Engineer: The target is mobilization protein MobC from Pseudomonadota: MTSKTKTKAEGEKLTKPVSFRLTAADHAAYLAKVRASGLKPSEFFRECVLQNRTQIVARPKPSPERSQLVYLMNKAGNNINQLAHRANADHLAGFVSEATYTRILAQLEMLARYMKSAVKDAD

The starting minibinder is: MIEELLELLEEIKELVEEMEDKELKETIIKIIEAAELAVEIIEAYKNKDYEKAEETLKEFEEQIKKI

This is the structural model for those sequences.
């Protein structure tokens, strides 16, 4: 609260509008929640969004980076499966023991499953 | 095959570097480290370095358990 007659609206007054569009159903639901809260719309926005007074669970959004990560993880998993097939071919040629081959194959298959399932697309 | 996999792993490392989900990032890095060990095992067998291959296989098995 400054006492000056010429006061800059600098963090003390509400001067910046926030606007966005909602579907008709979402708009009605929003207004219902604001009305039930007993708060003004700006107070409701501040309480819920800035003060984090509700459980707002951030939903992962589709993004080029996330989509690319899913793609690369799947492709890497497929390459690991190809390595497992090659290790099998090398075993048939007699270059590795049966015990060693079984250990390698089991672990490669597990790794490929982890690679392909670690990241899911957001909806 | 191996070269493509290593390139994919590096691209994945770059994508997850700034990831906010720390738990997921750590899981992905553990998976990448296991994949790098798998490559080392295959290359060691190709070079007939069976002592290194067996040692690296043991490390690989331990890394898989961490995932």
């Amino acid at each position: 609260m400054t006492s000056k007659t010429k006061t800059k609206a600098e963090g003390e007054k509400l001067t910046k509008p926030v606007s966005f569009r909602l579907t008709a159903a979402d708009h009605a639901a929003y207004l219902a929640k604001v009305r039930a809260s007993g708060l003004k719309p700006s107070e409701f926005f501040r309480e819920c969004v800035l003060q984090n007074r509700t459980q707002i669970v951030a939903r992962p959004k589709p993004s080029p980076e996330r989509s690319q990560l899913v793609y690369l993880m799947n492709k890497a998993g497929n390459n690991i499966n190809q390595l497992a097939h090659r290790a099998n071919a090398d075993h048939l040629a007699g270059f590795v023991s049966e015990a060693t081959y079984t250990r390698i194959l089991a672990q490669l298959e597990m790794l490929a499953r982890y690679m392909k399932s670690a990241v899911k697309d957001a909806d | 095959m191996i070269e493509e996999l290593l390139e994919l792993l590096e691209e994945i490392k770059e994508l997850v570097e700034e990831m906010e989900d720390k738990e997921l990032k750590e899981t992905i890095i553990k998976i990448i480290e296991a994949a790098e060990l798998a490559v080392e095992i295959i290359e060691a067998y190709k070079n007939k370095d069976y002592e290194k291959a067996e040692e690296t296989l043991k490390e690989f098995e331990e890394q898989i358990k961490k995932i």

Analyst: Every structure and binding outcome here is computed, not measured.

Engineer: What does L15->K + I31->V + L57->A do to the binder?

Analyst: It comes out far behind the starting design in the prediction. L15 in helix 1 rests on target Q68 and L69, I31 in helix 2 on target Y114 and M115, and L57 in helix 3 on target R103 and I104. The mutant has no reliable pose, perhaps because all three helices give up hydrophobic packing.

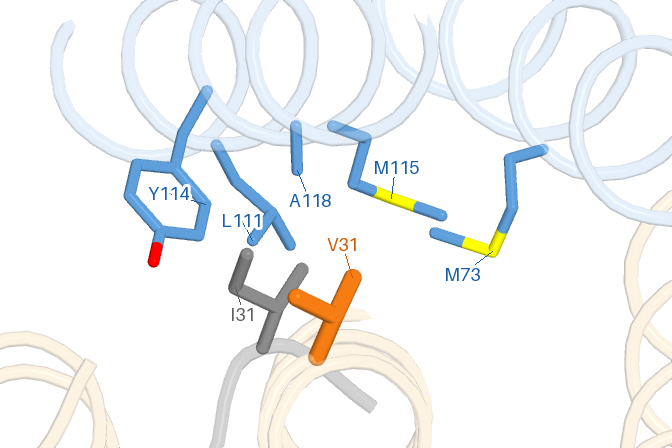
Binder I31->V near target M73, Y114 and M115, with the old side chain gray, the new one orange and target residues blue. Dashes in these pictures mark polar contacts in a single prediction; some don't hold up in repeat predictions, and the text doesn't count them.

Engineer: And L9->F, in helix 1?

Analyst: Binding is predicted to weaken. Leucine only grazes target M115, and phenylalanine merely adds a brush with target A76. Binder I28 trades target V119 for L69, suggesting that the ring disturbs nearby packing.

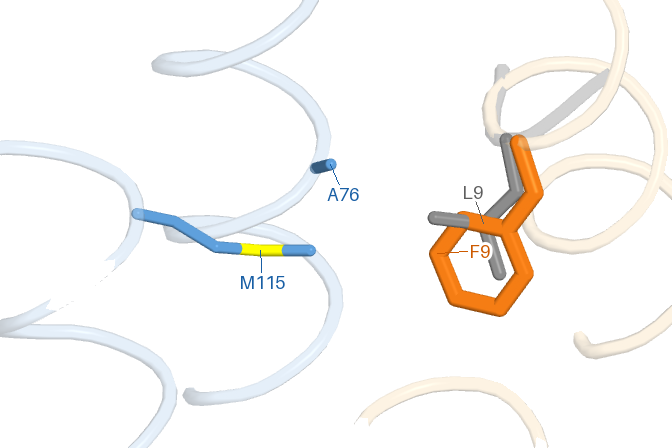
Binder L9->F beside target A76 and M115.

Engineer: How about L24->S + I31->R + L57->Y?

Analyst: This is predicted to weaken binding greatly, leaving no trustworthy pose. L24 only skims target A118 and V119, but I31 and L57 make firm contacts. Arginine may suit the nonpolar patch at target Y114 and M115 poorly, though its effect is not isolated.

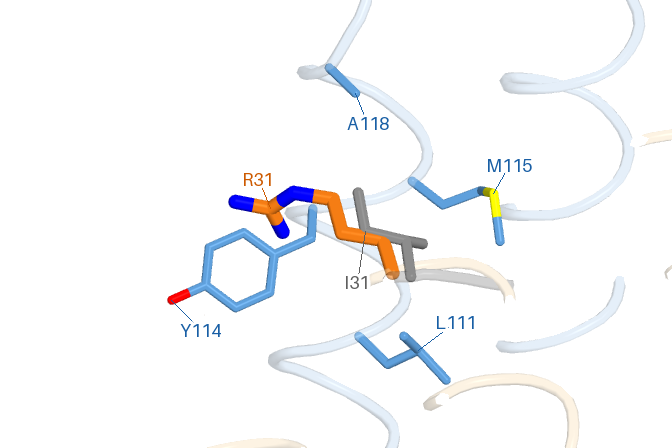
Binder I31->R, overlaid on the incumbent's pose, near target L111, Y114 and M115.

Engineer: What about M1->W + E11->D + L57->F?

Analyst: The prediction puts it far behind, with its placement uncertain. In the incumbent, M1 lies against target Q82 and E11 against target L72. Bulky rings might crowd positions 1 and 57, or the shorter aspartate might cover L72 less well.

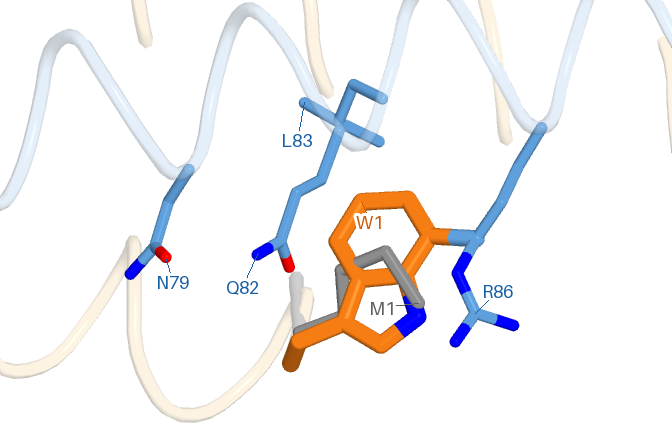
Binder M1->W near target Q82, L83 and R86.

Engineer: What does L8->I do?

Analyst: Predicted binding is essentially unchanged. Isoleucine keeps this helix 1 position against target K75 and A76 and also reaches L72, so either shape seems to fit.

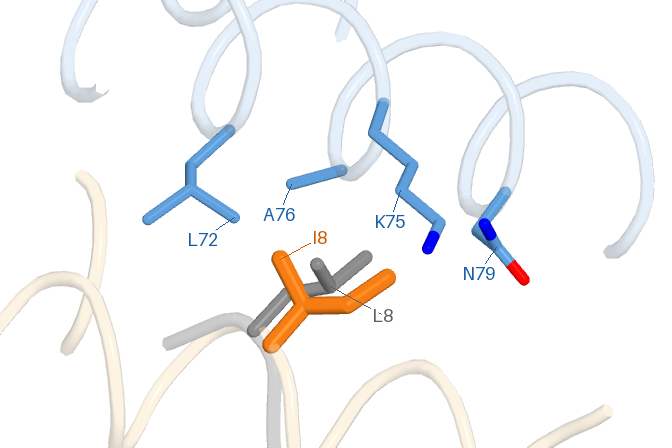
Binder L8->I beside target L72, K75 and A76.

Engineer: And E54->D, in helix 3?

Analyst: It comes out level in the prediction. The shorter acid loses the salt bridge to target R103, while binder K48 picks up target F95. That bridge may be dispensable, or the new contact may compensate.

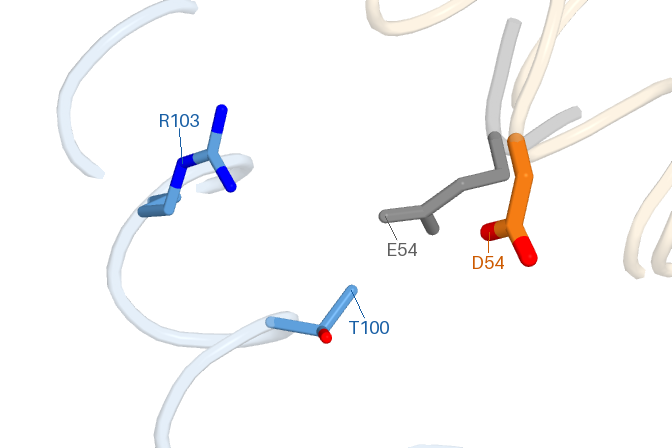
Binder E54->D near target T100 and R103.

Engineer: How does M19->I + L24->T + A35->V fare?

Analyst: A large predicted weakening, with no dependable pose. The original residues make only glancing contacts: M19 with target L69, L24 with target A118 and V119, and A35 with target I80, L111 and M115. Valine may be too large there, and all three replacements are beta-branched, which could strain the fold.

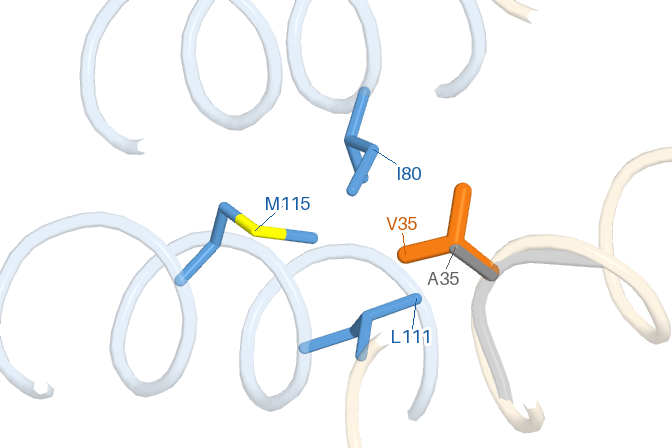
Binder A35->V, overlaid on the incumbent's pose, near target I80, L111 and M115.

Engineer: What about E11->D + L15->F + E61->R?

Analyst: It falls far behind in the prediction and cannot be placed reliably. E61 forms a salt bridge with target R103 and leans on Q107, so arginine could turn attraction into repulsion. Altered packing against target L72, Q68 and L69 could matter as much.

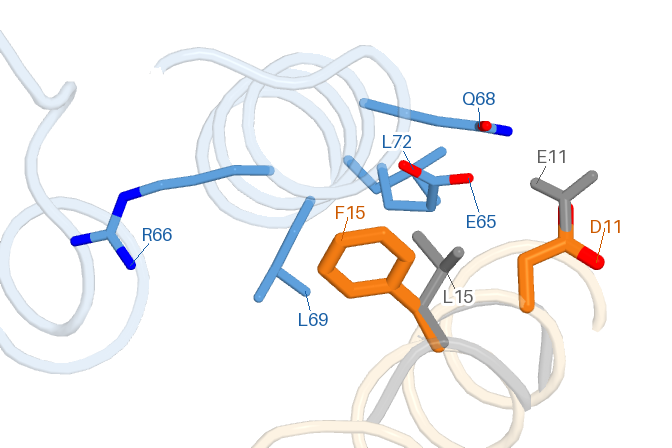
Binder L15->F and E11->D, overlaid on the incumbent's pose, near target Q68, L69 and L72.

Engineer: And K46->A + E54->P + L57->S?

Analyst: This mutant is predicted to weaken binding. Position 46 has no lasting target contact either way. Proline loses the bridge to target R103 and may distort helix 3, while serine reduces leucine's packing to a light touch on target I104. The causes cannot be separated.

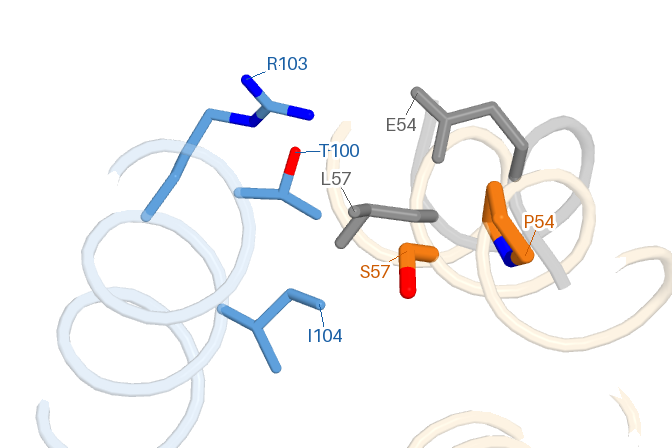
Binder L57->S and E54->P near target T100, R103 and I104.

Engineer: What does L24->F do, in helix 2?

Analyst: It comes out behind in the prediction. The ring settles on target L69 instead of skimming A118 and V119. Binder M19 also packs against target L69, but binder I28 loses target V119. That loss accompanies L9->F too, so the contact may matter.

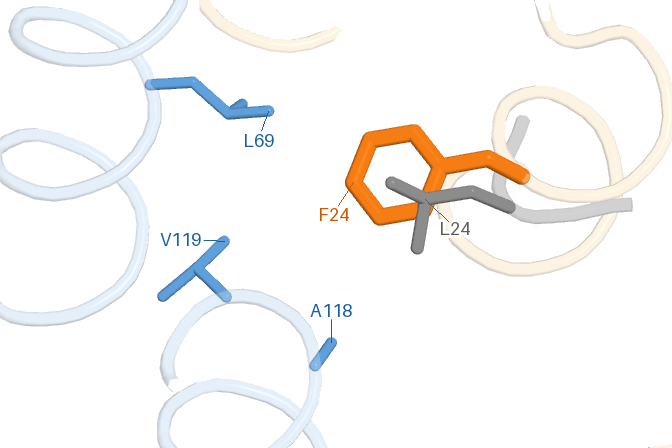
Binder L24->F among target L69, A118 and V119.

Engineer: How about A35->K?

Analyst: Predicted binding weakens sharply, and no reliable pose remains. This helix 2 alanine faces target I80, L111 and M115. Its light contact probably reflects a tight, hydrophobic space that cannot take a long, charged side chain.

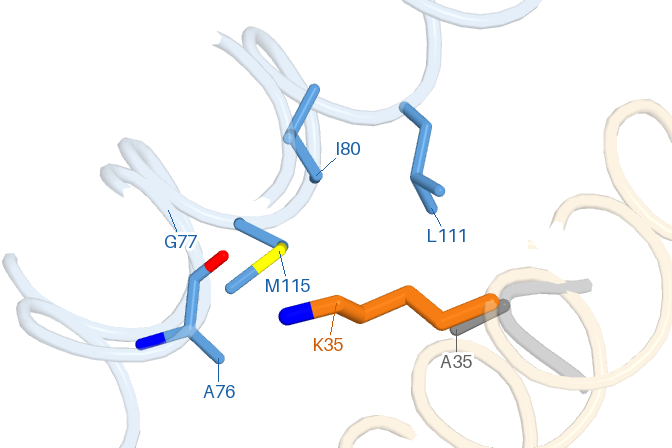
Binder A35->K near target I80, L111 and M115.

Engineer: And E11->Q + K46->F + K58->F?

Analyst: The prediction shows little difference. Glutamine still lies on target L72, suggesting that position 11 needs no charge. F46 only brushes target F95, and F58 loses lysine's faint contact with target R103, so neither ring finds real packing.

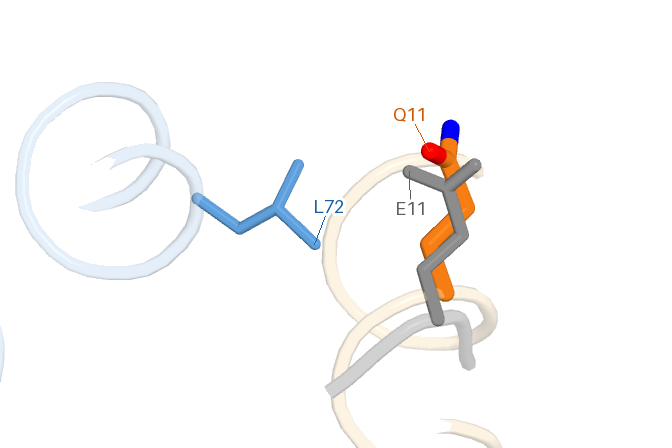
Binder E11->Q beside target L72.

Engineer: What about Y45->I, in helix 2?

Analyst: This is predicted to strengthen binding, and it becomes the incumbent. Tyrosine has no stable target contact, whereas isoleucine nestles against target L92 and V96. The compact hydrophobic side chain apparently fits this patch better and extends the interface.

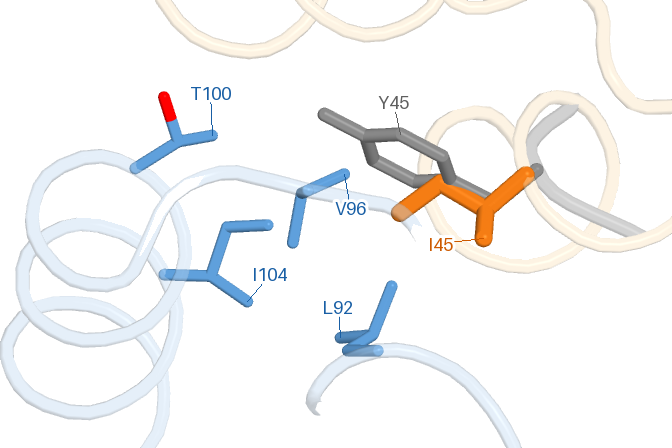
Binder Y45->I near target L92 and V96.

Engineer: What does K48->R add?

Analyst: No appreciable change in predicted binding, so it is not kept. Neither side chain at this loop position holds on to the target. A salt bridge appears between binder E4 and target K75, without evident benefit.

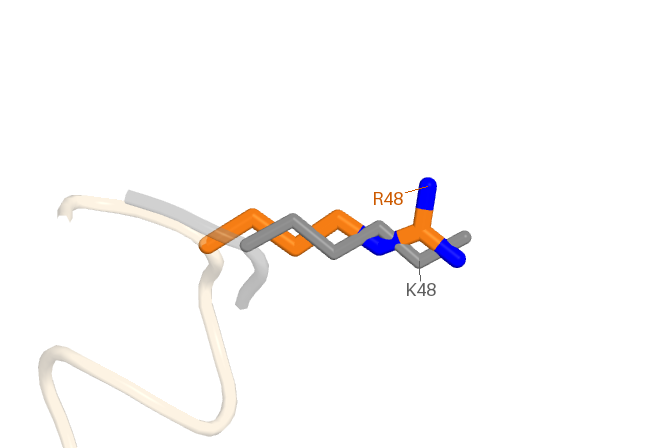
Binder K48->R, with no target residue close enough to be drawn.

Engineer: And L8->I + I42->M + K48->R?

Analyst: It comes out ahead in the prediction, and all three substitutions join I45 in the incumbent. I8 again adds target L72, R48 stays clear, and the bridge from binder E4 to target K75 returns. In helix 2, I42 meets target L83 and L92, whereas the longer, flexible methionine meets L83, R86 and A87. The other two substitutions are neutral separately, which hints at M42, but no mutant isolates it.

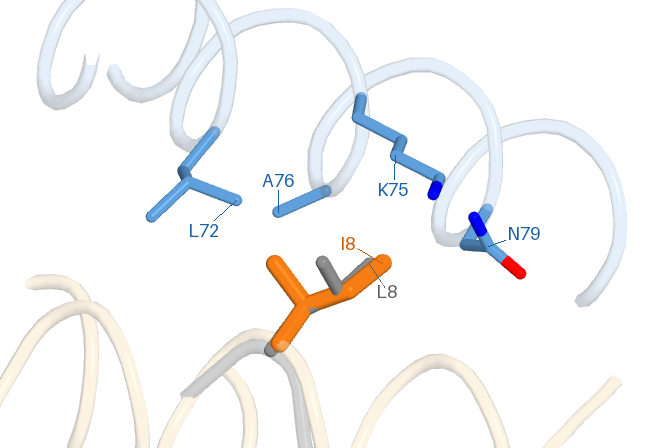
Binder L8->I against target L72, K75 and A76.

Engineer: How does I64->H fare, in helix 3?

Analyst: The prediction places it behind the incumbent. Histidine keeps isoleucine's contacts with target M110 and L111, adds Y114 and Q107, and hydrogen-bonds to Q107. The extra contacts don't explain the decline; burying a polar ring may cost more than they return.

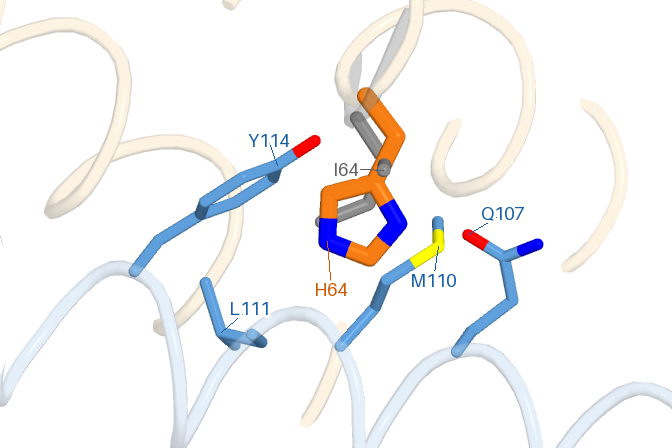
Binder I64->H among target Q107, M110, L111 and Y114.

Engineer: What about E4->S + I8->D + I64->M?

Analyst: Predicted binding holds about steady, so the incumbent stays. S4 gives up the salt bridge to target K75, and D8 takes it over while losing target A76. M64 touches the same residues as histidine but is nonpolar, and binder M1 gains target N79 and L83. Gains and losses may cancel.

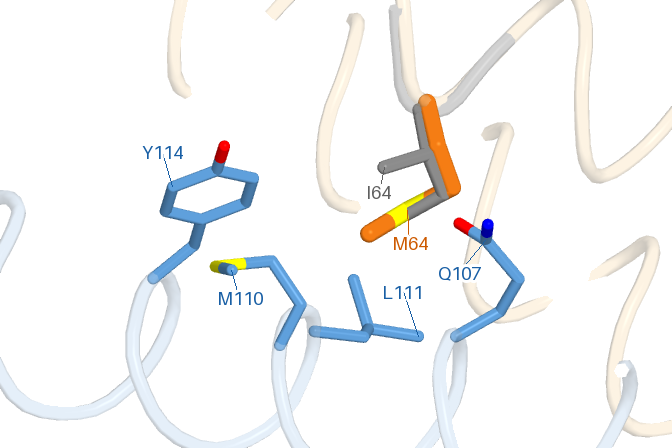
Binder I64->M among target Q107, M110, L111 and Y114.

Engineer: Which design is best overall?

Analyst: The one carrying L8->I + I42->M + Y45->I + K48->R. It comes out far ahead of the start in the prediction, with a confidently modelled interface.

Its sequence is: MIEELLEILEEIKELVEEMEDKELKETIIKIIEAAELAVEIMEAIKNRDYEKAEETLKEFEEQIKKI

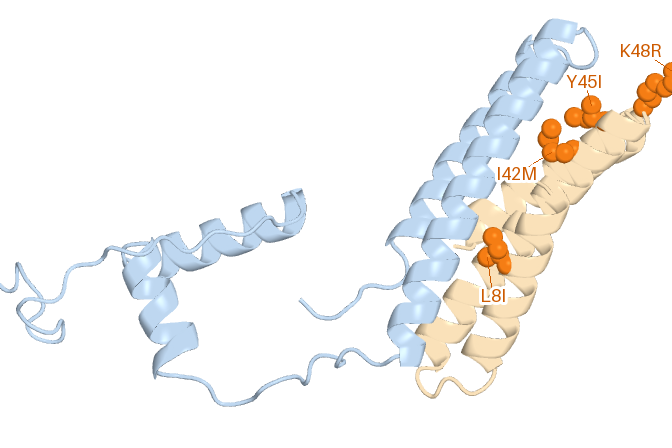
The final complex, with the target pale blue, the binder pale orange and side chains that differ from the start as orange spheres.

Engineer: What does this target want from a binder?

Analyst: The predictions favor a broad hydrophobic face across three helices. Binder L5, I8, I12, L15 and V16 cover the target helix from L69 to I80. Binder I28 and I31 meet target M73, Y114, M115 and V119, while binder L57, F60 and I64 follow the target from I104 to L111. Compact, aliphatic I45 against target V96 is the clearest gain, and flexible M42 near target L83 and A87 is a plausible one.

Acidic side chains pair with target K75 and R103, although the bridge from binder position 54 seems optional. The predictions favor keeping binder position 35 small and position 64 nonpolar, and avoiding phenylalanine at 9 and 24. Keeping binder L15, I31, L57 and E61 also looks prudent, though those are only changed in combinations.